Interviewer: The target is a type II toxin-antitoxin system RelE family toxin from Desulfovibrionaceae.

Target sequence: MVRIEILKKAHRQLGKLPAAESDAIDDAIDALPSWPNCRNVKKLTDRAGYRLRAGAYRVFFQVEDGKVVITEVKKRNERTY

Starting antibody Fv, numbered sequentially along each chain: VH: EVKLVESGGGLVKPGGSLKLSCAASGFTISSYNMSWVRQTADKRLEWVASIYYDGSIYYSGSVKGRFTISRDIARNILYLQMSSLRSEDTAMYYCARRLRYLPSNIHWGQGTLVTVSS VL: DVVVTQTPLSLPVSLGDQASISCRSSEVDVDSQGYYFIEWYLQKPGQSPKLLIYKAEFQAPGVPDRFSGSGSGTDFTLKISRVEAEDLGVYYCFDPSPSSSKFGGGTKLEIK

Modelled complex:
């Protein structure tokens, strides 16, 4: 099982969410300790890392030295990706 | 909607036993770390016991050997079996869902009162 | 065992004042990103405690921006930049160490 780390920027973004959205994202993040055997994940094409789909949100992460490091949480914007 | 509802509190004599229940809805208790926390009349809060999602169990030194935390996953209920009760165990007992990754995971019930008195 | 000391025990304020509450914990775990495991709660009369700040500095969802947490090592601070009536109640810091979780003794924020 891979450890989950959350960077400061991601923590600040998560703190601005409604509780219900935060719970849904937390449930989605709980799939990541099974890396690389994870659903709802895509490798990013224009930069290093991955994104996890969590309802209306996308969770951006990188994998380093047996850890999943969550870098950002953003509301889905198809033109951005 | 996440809800935690404690029950089973009441008046009990020193040396007696009591079993508290916490009915959970809106989430699966086996997916989270769950705790009992108590509040005495002077408003001090004291952590009592935790059961982690992986089944690991921890007790405060003040209750170890006397209290047992457990859960019924099928019914989605957290328990606290209390034995050898003392007057200093008198408190409002809260069931709490603990932090996993995000702060919205933390949720407390309304509490159930336990009074240990002759 | 972890020892958590919270000061002051009572903090009288006027509405609009800045308020500052201190928490010292003898042992505080740190995640691999350097964030301290310290939580802050507010309990209003007749209610259960409600999370304000987690990992010493991050606001829980729905918490107004006037609440901020800071600190490192063993010393942590909760600040309220401009106290409002709904901020009155008892504040607790919490060290969530798995085998030795500990609350501070509480700080009652009240009107002068």
């Amino acid at each position: 099982m891979v450890r989950i780390e959350i960077l400061k920027k991601a923590h600040r973004q998560l703190g601005k969410l409604p509780a219900a959205e935060s719970d849904a994202i937390d449930d989605a993040i709980d799939a990541l300790p099974s890396w690389p055997n994870c659903r709802n994940v895509k490798k990013l094409t224009d930069r290093a890392g991955y994104r996890l789909r969590a309802g209306a949100y996308r969770v951006f992460f990188q994998v380093e030295d047996g850890k999943v490091v969550i870098t950002e949480v953003k509301k889905r914007n198809e033109r951005t990706y | 909607e996440v809800k935690l509802v404690e029950s089973g509190g009441g008046l009990v004599k020193p040396g007696g036993s009591l079993k508290l229940s916490c009915a959970a809805s809106g989430f699966t208790i086996s997916s989270y770390n769950m705790s009992w926390v108590r509040q005495t009349a002077d408003k001090r809060l004291e952590w009592v016991a935790s059961i982690y999602y992986d089944g690991s169990i921890y007790y405060s030194g003040s209750v170890k050997g006397r209290f047992t935390i457990s859960r019924d996953i099928a019914r989605n209920i957290l328990y606290l079996q209390m034995s050898s009760l003392r007057s200093e165990d008198t408190a409002m007992y809260y069931c709490a869902r603990r932090l996993r990754y995000l702060p919205s995971n933390i949720h407390w019930g309304q509490g159930t009162l336990v009074t240990v008195s002759s | 065992d972890v020892v958590v000391t919270q000061t002051p025990l009572s903090l009288p304020v006027s509405l609009g004042d800045q308020a500052s509450i201190s928490c010292r914990s003898s042992e505080v775990d740190v995640d691999s990103q350097g964030y301290y495991f310290i939580e802050w709660y507010l309990q209003k009369p007749g209610q259960s405690p409600k999370l304000l700040i987690y990992k010493a500095e991050f606001q829980a969802p729905g918490v107004p921006d006037r609440f901020s947490g800071s600190g490192s090592g063993t010393d942590f601070t909760l600040k309220i930049s401009r106290v409002e009536a709904e901020d009155l109640g008892v504040y607790y810091c919490f060290d969530p160490s798995p085998s030795s979780s500990k609350f501070g003794g509480g700080t009652k924020l009240e009107i002068k």

Designer: All structures here are computed, and every verdict on binding is a prediction from a modelled interface, not a measurement.

Interviewer: The first trial changes heavy-chain tyrosine 101 to proline, in CDR-H3. What is the expected outcome?

Designer: Binding is likely impaired relative to the starting design, which remains the working design. Tyr101 lies against the target's Ile4, Asp26, Ile29 and Asp30, hydrogen-bonding to Asp30 and, through its backbone, to Asp26. Proline lacks the aromatic ring, hydroxyl and backbone NH, which may be why the variant cannot be placed reliably.

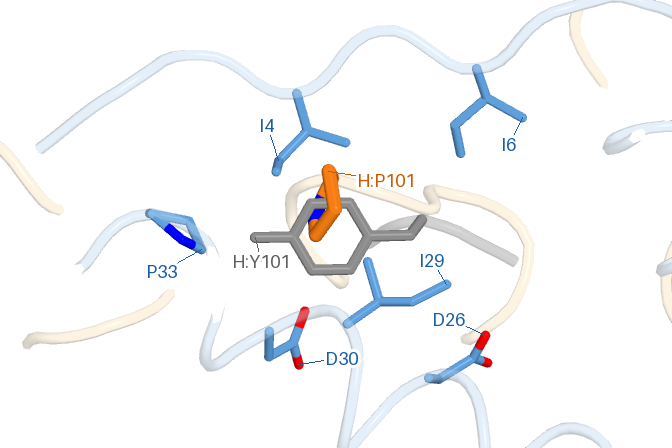
Heavy-chain tyrosine 101 to proline near target Ile4, Asp26, Ile29 and Asp30, with the old side chain gray, the new one orange and target residues blue. Throughout, dashed lines are the polar contacts of just the one model drawn; the text goes by what most predictions agree on, which may be fewer bonds.

Interviewer: Is heavy-chain arginine 97 to serine, in CDR-H3, favourable or unfavourable?

Designer: Favourable, by prediction, so Ser97 enters the working design. The salt bridge to target Asp23 disappears, as does heavy-chain Tyr32's hydrogen bond to Asp27. However, heavy-chain Arg100 gains a backbone hydrogen bond to Asp26, and heavy-chain Pro103 settles against His11. Serine makes no lasting contact itself, so the benefit may come from the loop resettling.

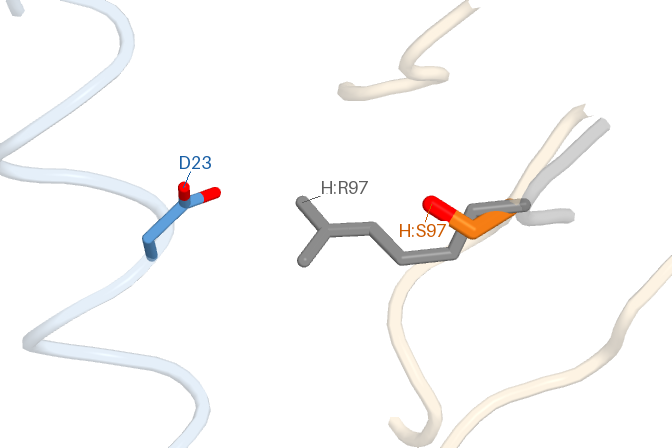
Heavy-chain arginine 97 to serine, with target Asp23.

Interviewer: Do light-chain tyrosine 35 to arginine and phenylalanine 58 to leucine together compromise recognition?

Designer: Yes, predicted recognition suffers badly, and both are dropped. Tyr35 in CDR-L1 rests on target Lys8, while Phe58 in CDR-L2 covers Lys8, His11 and Arg12. The variant has no dependable binding arrangement. Aromatic faces plausibly suit these long basic side chains and the histidine ring, but I cannot apportion the loss between the changes.

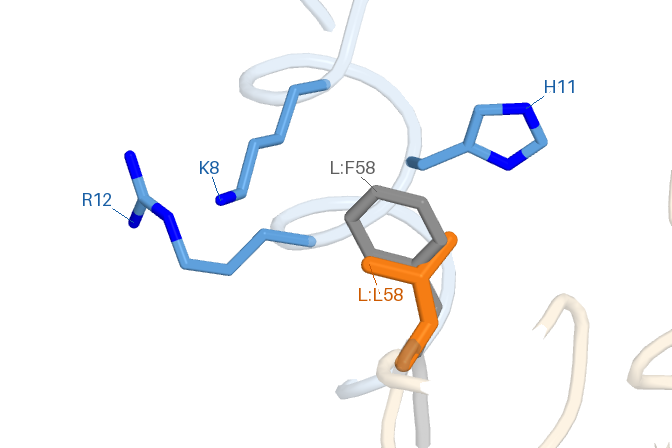
Light-chain phenylalanine 58 to leucine, with target Lys8, His11 and Arg12.

Interviewer: Will the target be bound less tightly after heavy-chain leucine 99 to glycine?

Designer: Yes, less tightly in the model, so Leu99 stays. This CDR-H3 leucine lies across target Ser22, Asp23 and Asp26, whereas glycine only grazes Asp26. Heavy-chain Asn105 switches its hydrogen bond from Asp23 to Asp26, and neighbouring Arg100 loses its backbone bond to Asp26. Leucine probably both covers the helix surface and steadies the loop.

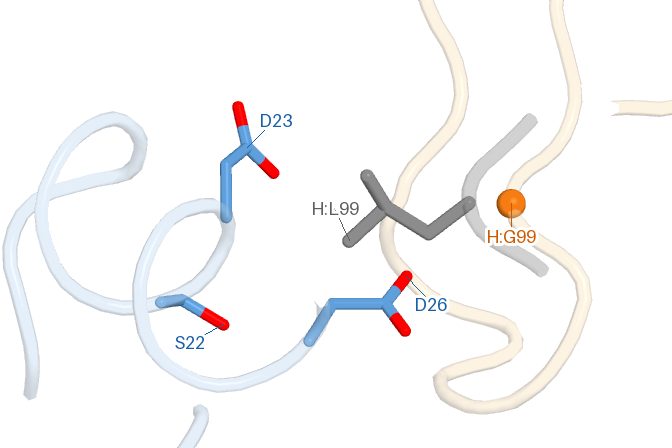
Heavy-chain leucine 99 to glycine, with target Ser22, Asp23 and Asp26.

Interviewer: Would light-chain glutamine 33 to asparagine tighten or loosen the grip?

Designer: Loosen it, the prediction says, and we keep Gln33. From CDR-L1 it hydrogen-bonds to target Glu5 and leans on Leu7. Asparagine offers the same amide on a shorter arm and merely brushes Glu5, Ile6 and Leu7, so reach seems to matter.

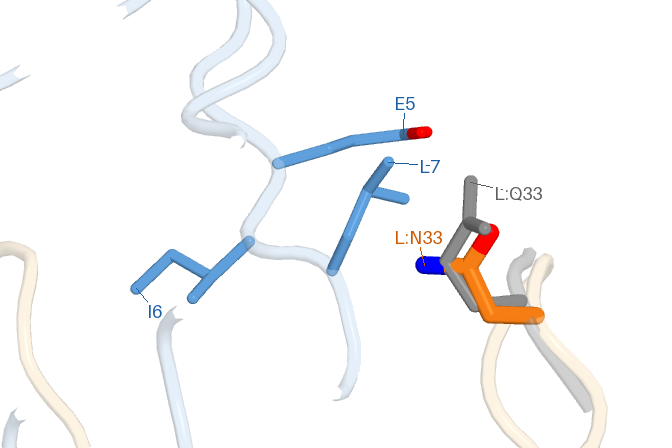
Light-chain glutamine 33 to asparagine, with target Glu5, Ile6 and Leu7.

Interviewer: Where does light-chain proline 61 to valine land relative to the working design?

Designer: Above it in predicted binding, so Val61 joins Ser97. Both proline and valine sit against target Ala19 from the end of CDR-L2. What is new is a backbone-to-backbone hydrogen bond between light-chain Gly62 and target Gly15, although heavy-chain Asn105 loses its bond to Asp23. Removing the proline ring may free the backbone to make that link while preserving the hydrophobic contact.

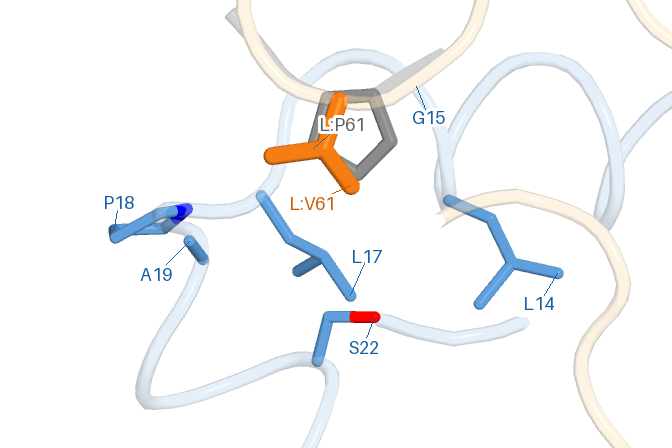
Light-chain proline 61 to valine, with target Gly15, Pro18 and Ala19.

Interviewer: What is expected from heavy-chain asparagine 105 to tyrosine with light-chain tyrosine 35 to arginine?

Designer: Likely weaker binding than the working design, so neither is kept. Both original residues make only marginal contact at this stage. Tyr105 in CDR-H3 now rests on target Ala19, Arg35 hydrogen-bonds to the backbone of Ile6, and heavy-chain Leu99 and Leu102 gain contact with Ser22. Those added contacts do not explain the decline.

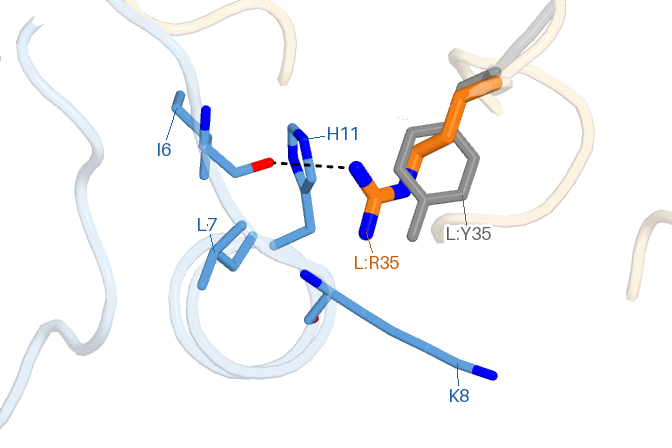
Light-chain tyrosine 35 to arginine, with target Ile6, Leu7, Lys8 and His11.

Interviewer: Is heavy-chain tyrosine 101 to glycine, paired with light-chain tyrosine 54 to tryptophan, favourable or unfavourable?

Designer: Strongly unfavourable in the prediction, and both tyrosines stay. Tyr101 covers the target patch around Ile4, Ile29 and Pro33. Framework Tyr54 lies against target His11 and hydrogen-bonds to its side chain and backbone. Glycine would leave the patch bare, and tryptophan is bulkier and lacks the hydroxyl. Either could matter, but the modelled complex is too uncertain to say.

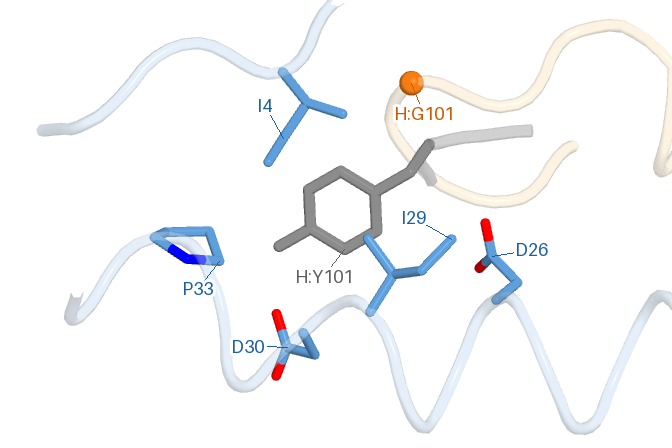
Heavy-chain tyrosine 101 to glycine, laid onto the earlier design's pose, with target Ile4, Asp26, Ile29, Asp30 and Pro33.

Interviewer: Do heavy-chain leucine 102 to tyrosine and proline 103 to serine compromise recognition?

Designer: Yes, severely, according to the model, so the working design stands. Leu102 in CDR-H3 nestles among target Leu14, Ile25 and Ile29, with a backbone hydrogen bond to Asp26, while Pro103 just skims Ile6 and His11. No trustworthy placement emerges for the variant. Tyrosine may crowd that hydrophobic pocket, or serine may slacken the loop.

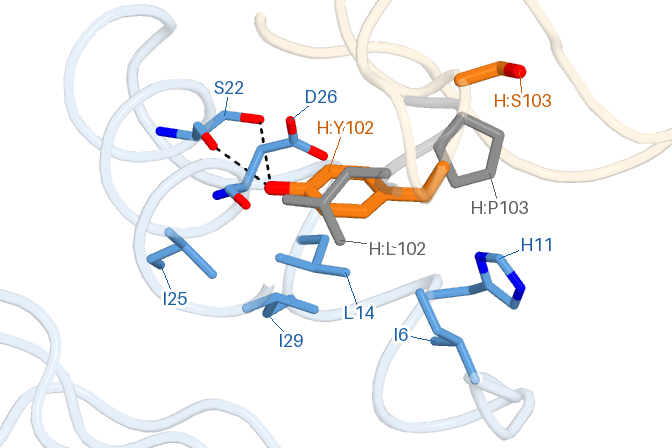
Heavy-chain leucine 102 to tyrosine and proline 103 to serine, with target Ile6, His11, Leu14, Ile25, Asp26 and Ile29.

Interviewer: Will the target be bound less tightly after heavy-chain proline 103 to tryptophan alone?

Designer: Yes, the computed binding is weaker, and Pro103 remains. Despite its size, tryptophan turns proline's glancing contact with target Ile6 and His11 into no sustained contact at all. I infer that proline's value lies more in shaping the loop than in covering surface.

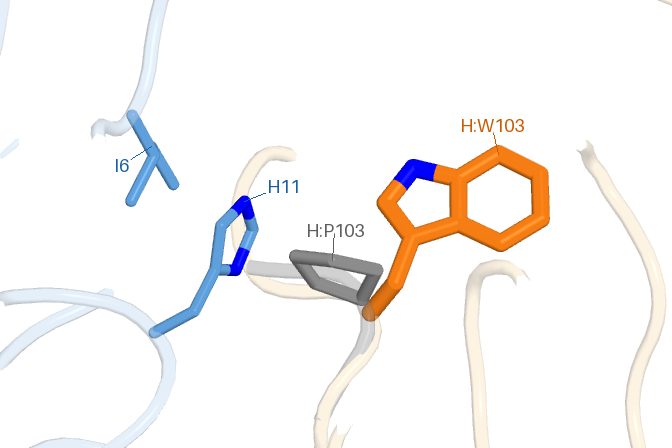
Heavy-chain proline 103 to tryptophan, with target Ile6 and His11.

Interviewer: Would heavy-chain arginine 100 to asparagine tighten or loosen the grip?

Designer: It is predicted to loosen it greatly, so we retain Arg100. This CDR-H3 arginine forms a salt bridge with target Asp30 and a backbone hydrogen bond with Asp26. With asparagine, the model finds no convincing fit. A short, neutral side chain probably cannot replace a long, positive one beside this acidic helix.

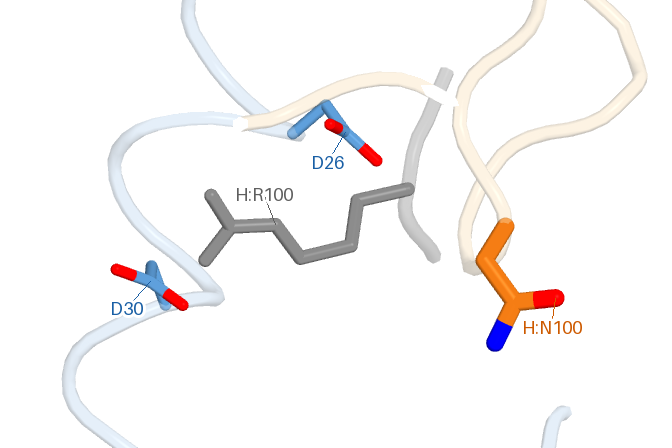
Heavy-chain arginine 100 to asparagine, laid onto the earlier design's pose, with target Asp26 and Asp30.

Interviewer: And where does heavy-chain arginine 100 to histidine land?

Designer: Far below the working design in predicted binding, so it is discarded. His100 holds neither target Asp30 nor Asp26, and adjacent Tyr101 also lets go of Asp26. Gains elsewhere, including a salt bridge from light-chain Glu57 to target Arg12, fail to compensate. Histidine is shorter than arginine and mostly uncharged, which again suggests a need for reach and positive charge.

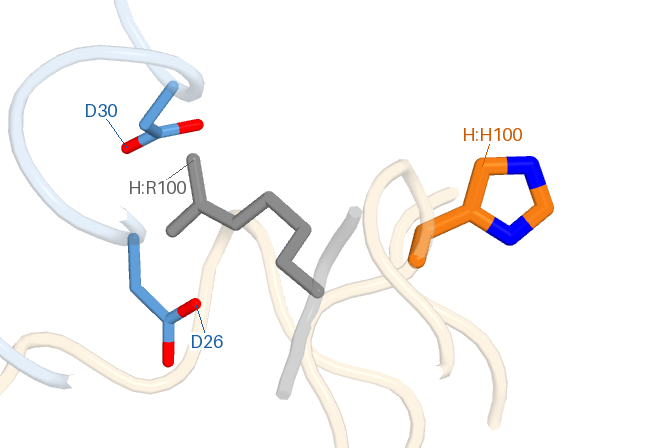
Heavy-chain arginine 100 to histidine, with target Asp26 and Asp30.

Interviewer: What is expected from heavy-chain serine 97 to arginine together with light-chain proline 96 to arginine?

Designer: Binding is likely improved, and both enter the working design. Arg97 restores the salt bridge to target Asp23, while light-chain position 96, in CDR-L3, has no stable target contact before or after. Heavy-chain Leu99 gains contact with Ser22, and light-chain Gln33 trades its hydrogen bond to Glu5 for one to the backbone of Ile6. Heavy-chain His107 loses a bond to Asp23, and light-chain Ser32 one to Glu5. Since removing Arg97 helped earlier, its worth may depend on its surroundings, and neither change can take sole credit.

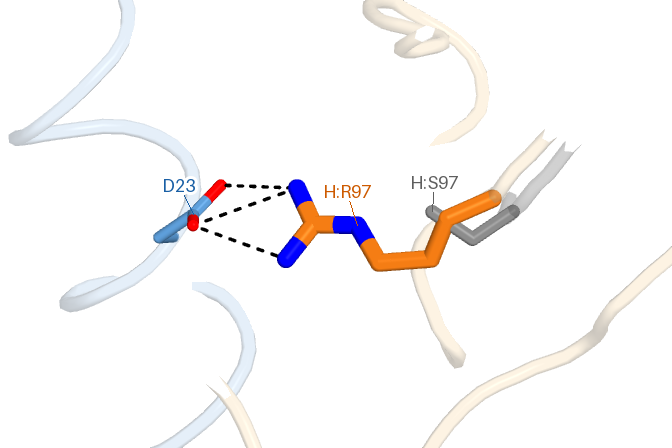
Heavy-chain serine 97 to arginine, with target Asp23.

Interviewer: Is heavy-chain proline 103 to threonine, with light-chain phenylalanine 58 to methionine, favourable or unfavourable?

Designer: Very unfavourable, as modelled, and neither is carried forward. Pro103 now rests against target His11, a contact threonine loses. Met58 keeps phenylalanine's contacts with Lys8 and His11 but misses Arg12. Losing either the loop-stiffening proline or the broad aromatic face could be responsible.

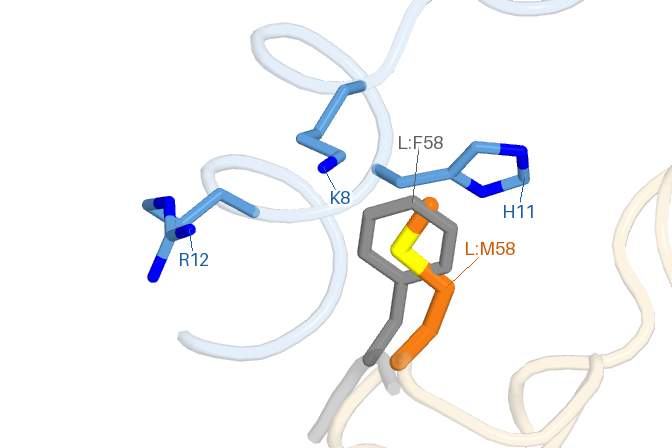
Light-chain phenylalanine 58 to methionine, with target Lys8, His11 and Arg12.

Interviewer: Do heavy-chain tyrosine 101 to serine and light-chain lysine 55 to aspartate compromise recognition?

Designer: Yes, the predicted loss is large, and the working design is unchanged. The antibody shifts on the target. Ser101 makes only a backbone hydrogen bond to Asp30, giving up tyrosine's hydrophobic contacts. In CDR-L2, Lys55 lay against target His11, whereas Asp55 forms a salt bridge with Arg3. Heavy-chain Arg97 and Leu99 both lose Asp23. The new charge pair seems a poor trade for the original fit, though either change might drive the shift.

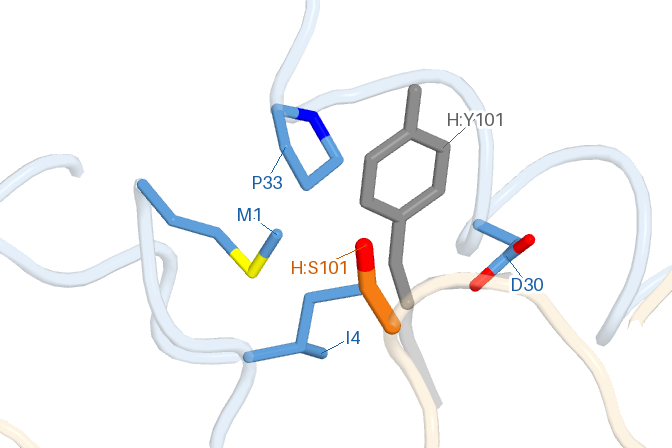
Heavy-chain tyrosine 101 to serine, with the old binder laid onto the new pose, near target Met1, Ile4, Asp30 and Pro33.

Interviewer: Which design comes out best overall?

Designer: The one with light-chain proline 61 to valine and proline 96 to arginine, and heavy-chain Arg97 back as it began. It is predicted to bind far better than the start, with a confidently modelled interface.

Final sequence: VH: EVKLVESGGGLVKPGGSLKLSCAASGFTISSYNMSWVRQTADKRLEWVASIYYDGSIYYSGSVKGRFTISRDIARNILYLQMSSLRSEDTAMYYCARRLRYLPSNIHWGQGTLVTVSS VL: DVVVTQTPLSLPVSLGDQASISCRSSEVDVDSQGYYFIEWYLQKPGQSPKLLIYKAEFQAVGVPDRFSGSGSGTDFTLKISRVEAEDLGVYYCFDRSPSSSKFGGGTKLEIK

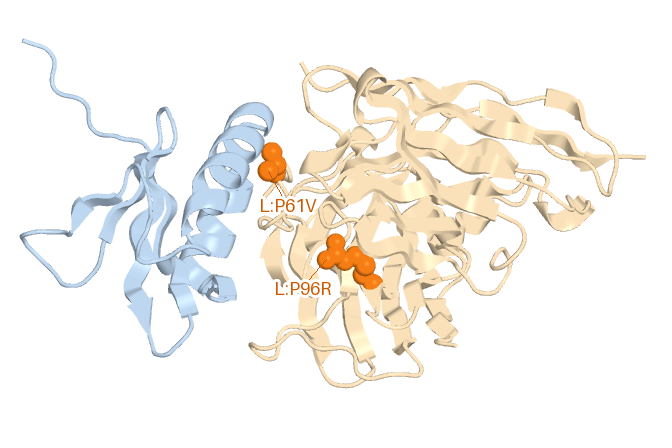
The whole final complex, with the target pale blue, the binder pale orange and side chains that differ from the start as orange spheres.

Interviewer: What does this target want from a binder?

Designer: The predictions favour a CDR-H3 that combines positive charge with hydrophobic bulk. On the heavy chain, that means long, basic Arg100 at target Asp30, aromatic Tyr101 over Ile4, Ile29 and Pro33, and aliphatic Leu102 among Leu14, Ile25 and Ile29. All three anchor their backbones to Asp26. Leu99 covers the helix beside them, Pro103 probably shapes the loop, and Arg97 pairs with Asp23, though its benefit depends on context.

On the light chain, they favour Tyr54, Lys55 and aromatic Phe58 around target His11, acidic Glu57 at Lys8, and an amide with Gln33's reach at Glu5 and Ile6. Valine at 61 covers Ala19 and appears to let Gly62 bond to target Gly15. Light-chain Arg96 is retained, but its own contribution is unresolved.

They argue against shortening heavy-chain Leu99, Arg100 or Tyr101 or light-chain Gln33, and against replacing heavy-chain Pro103. Substitutions at heavy-chain 102 and light-chain 35, 54, 55 and 58 fare poorly too, but only appear in pairs, so that warning is less certain. Extra contacts alone do not ensure better predicted binding.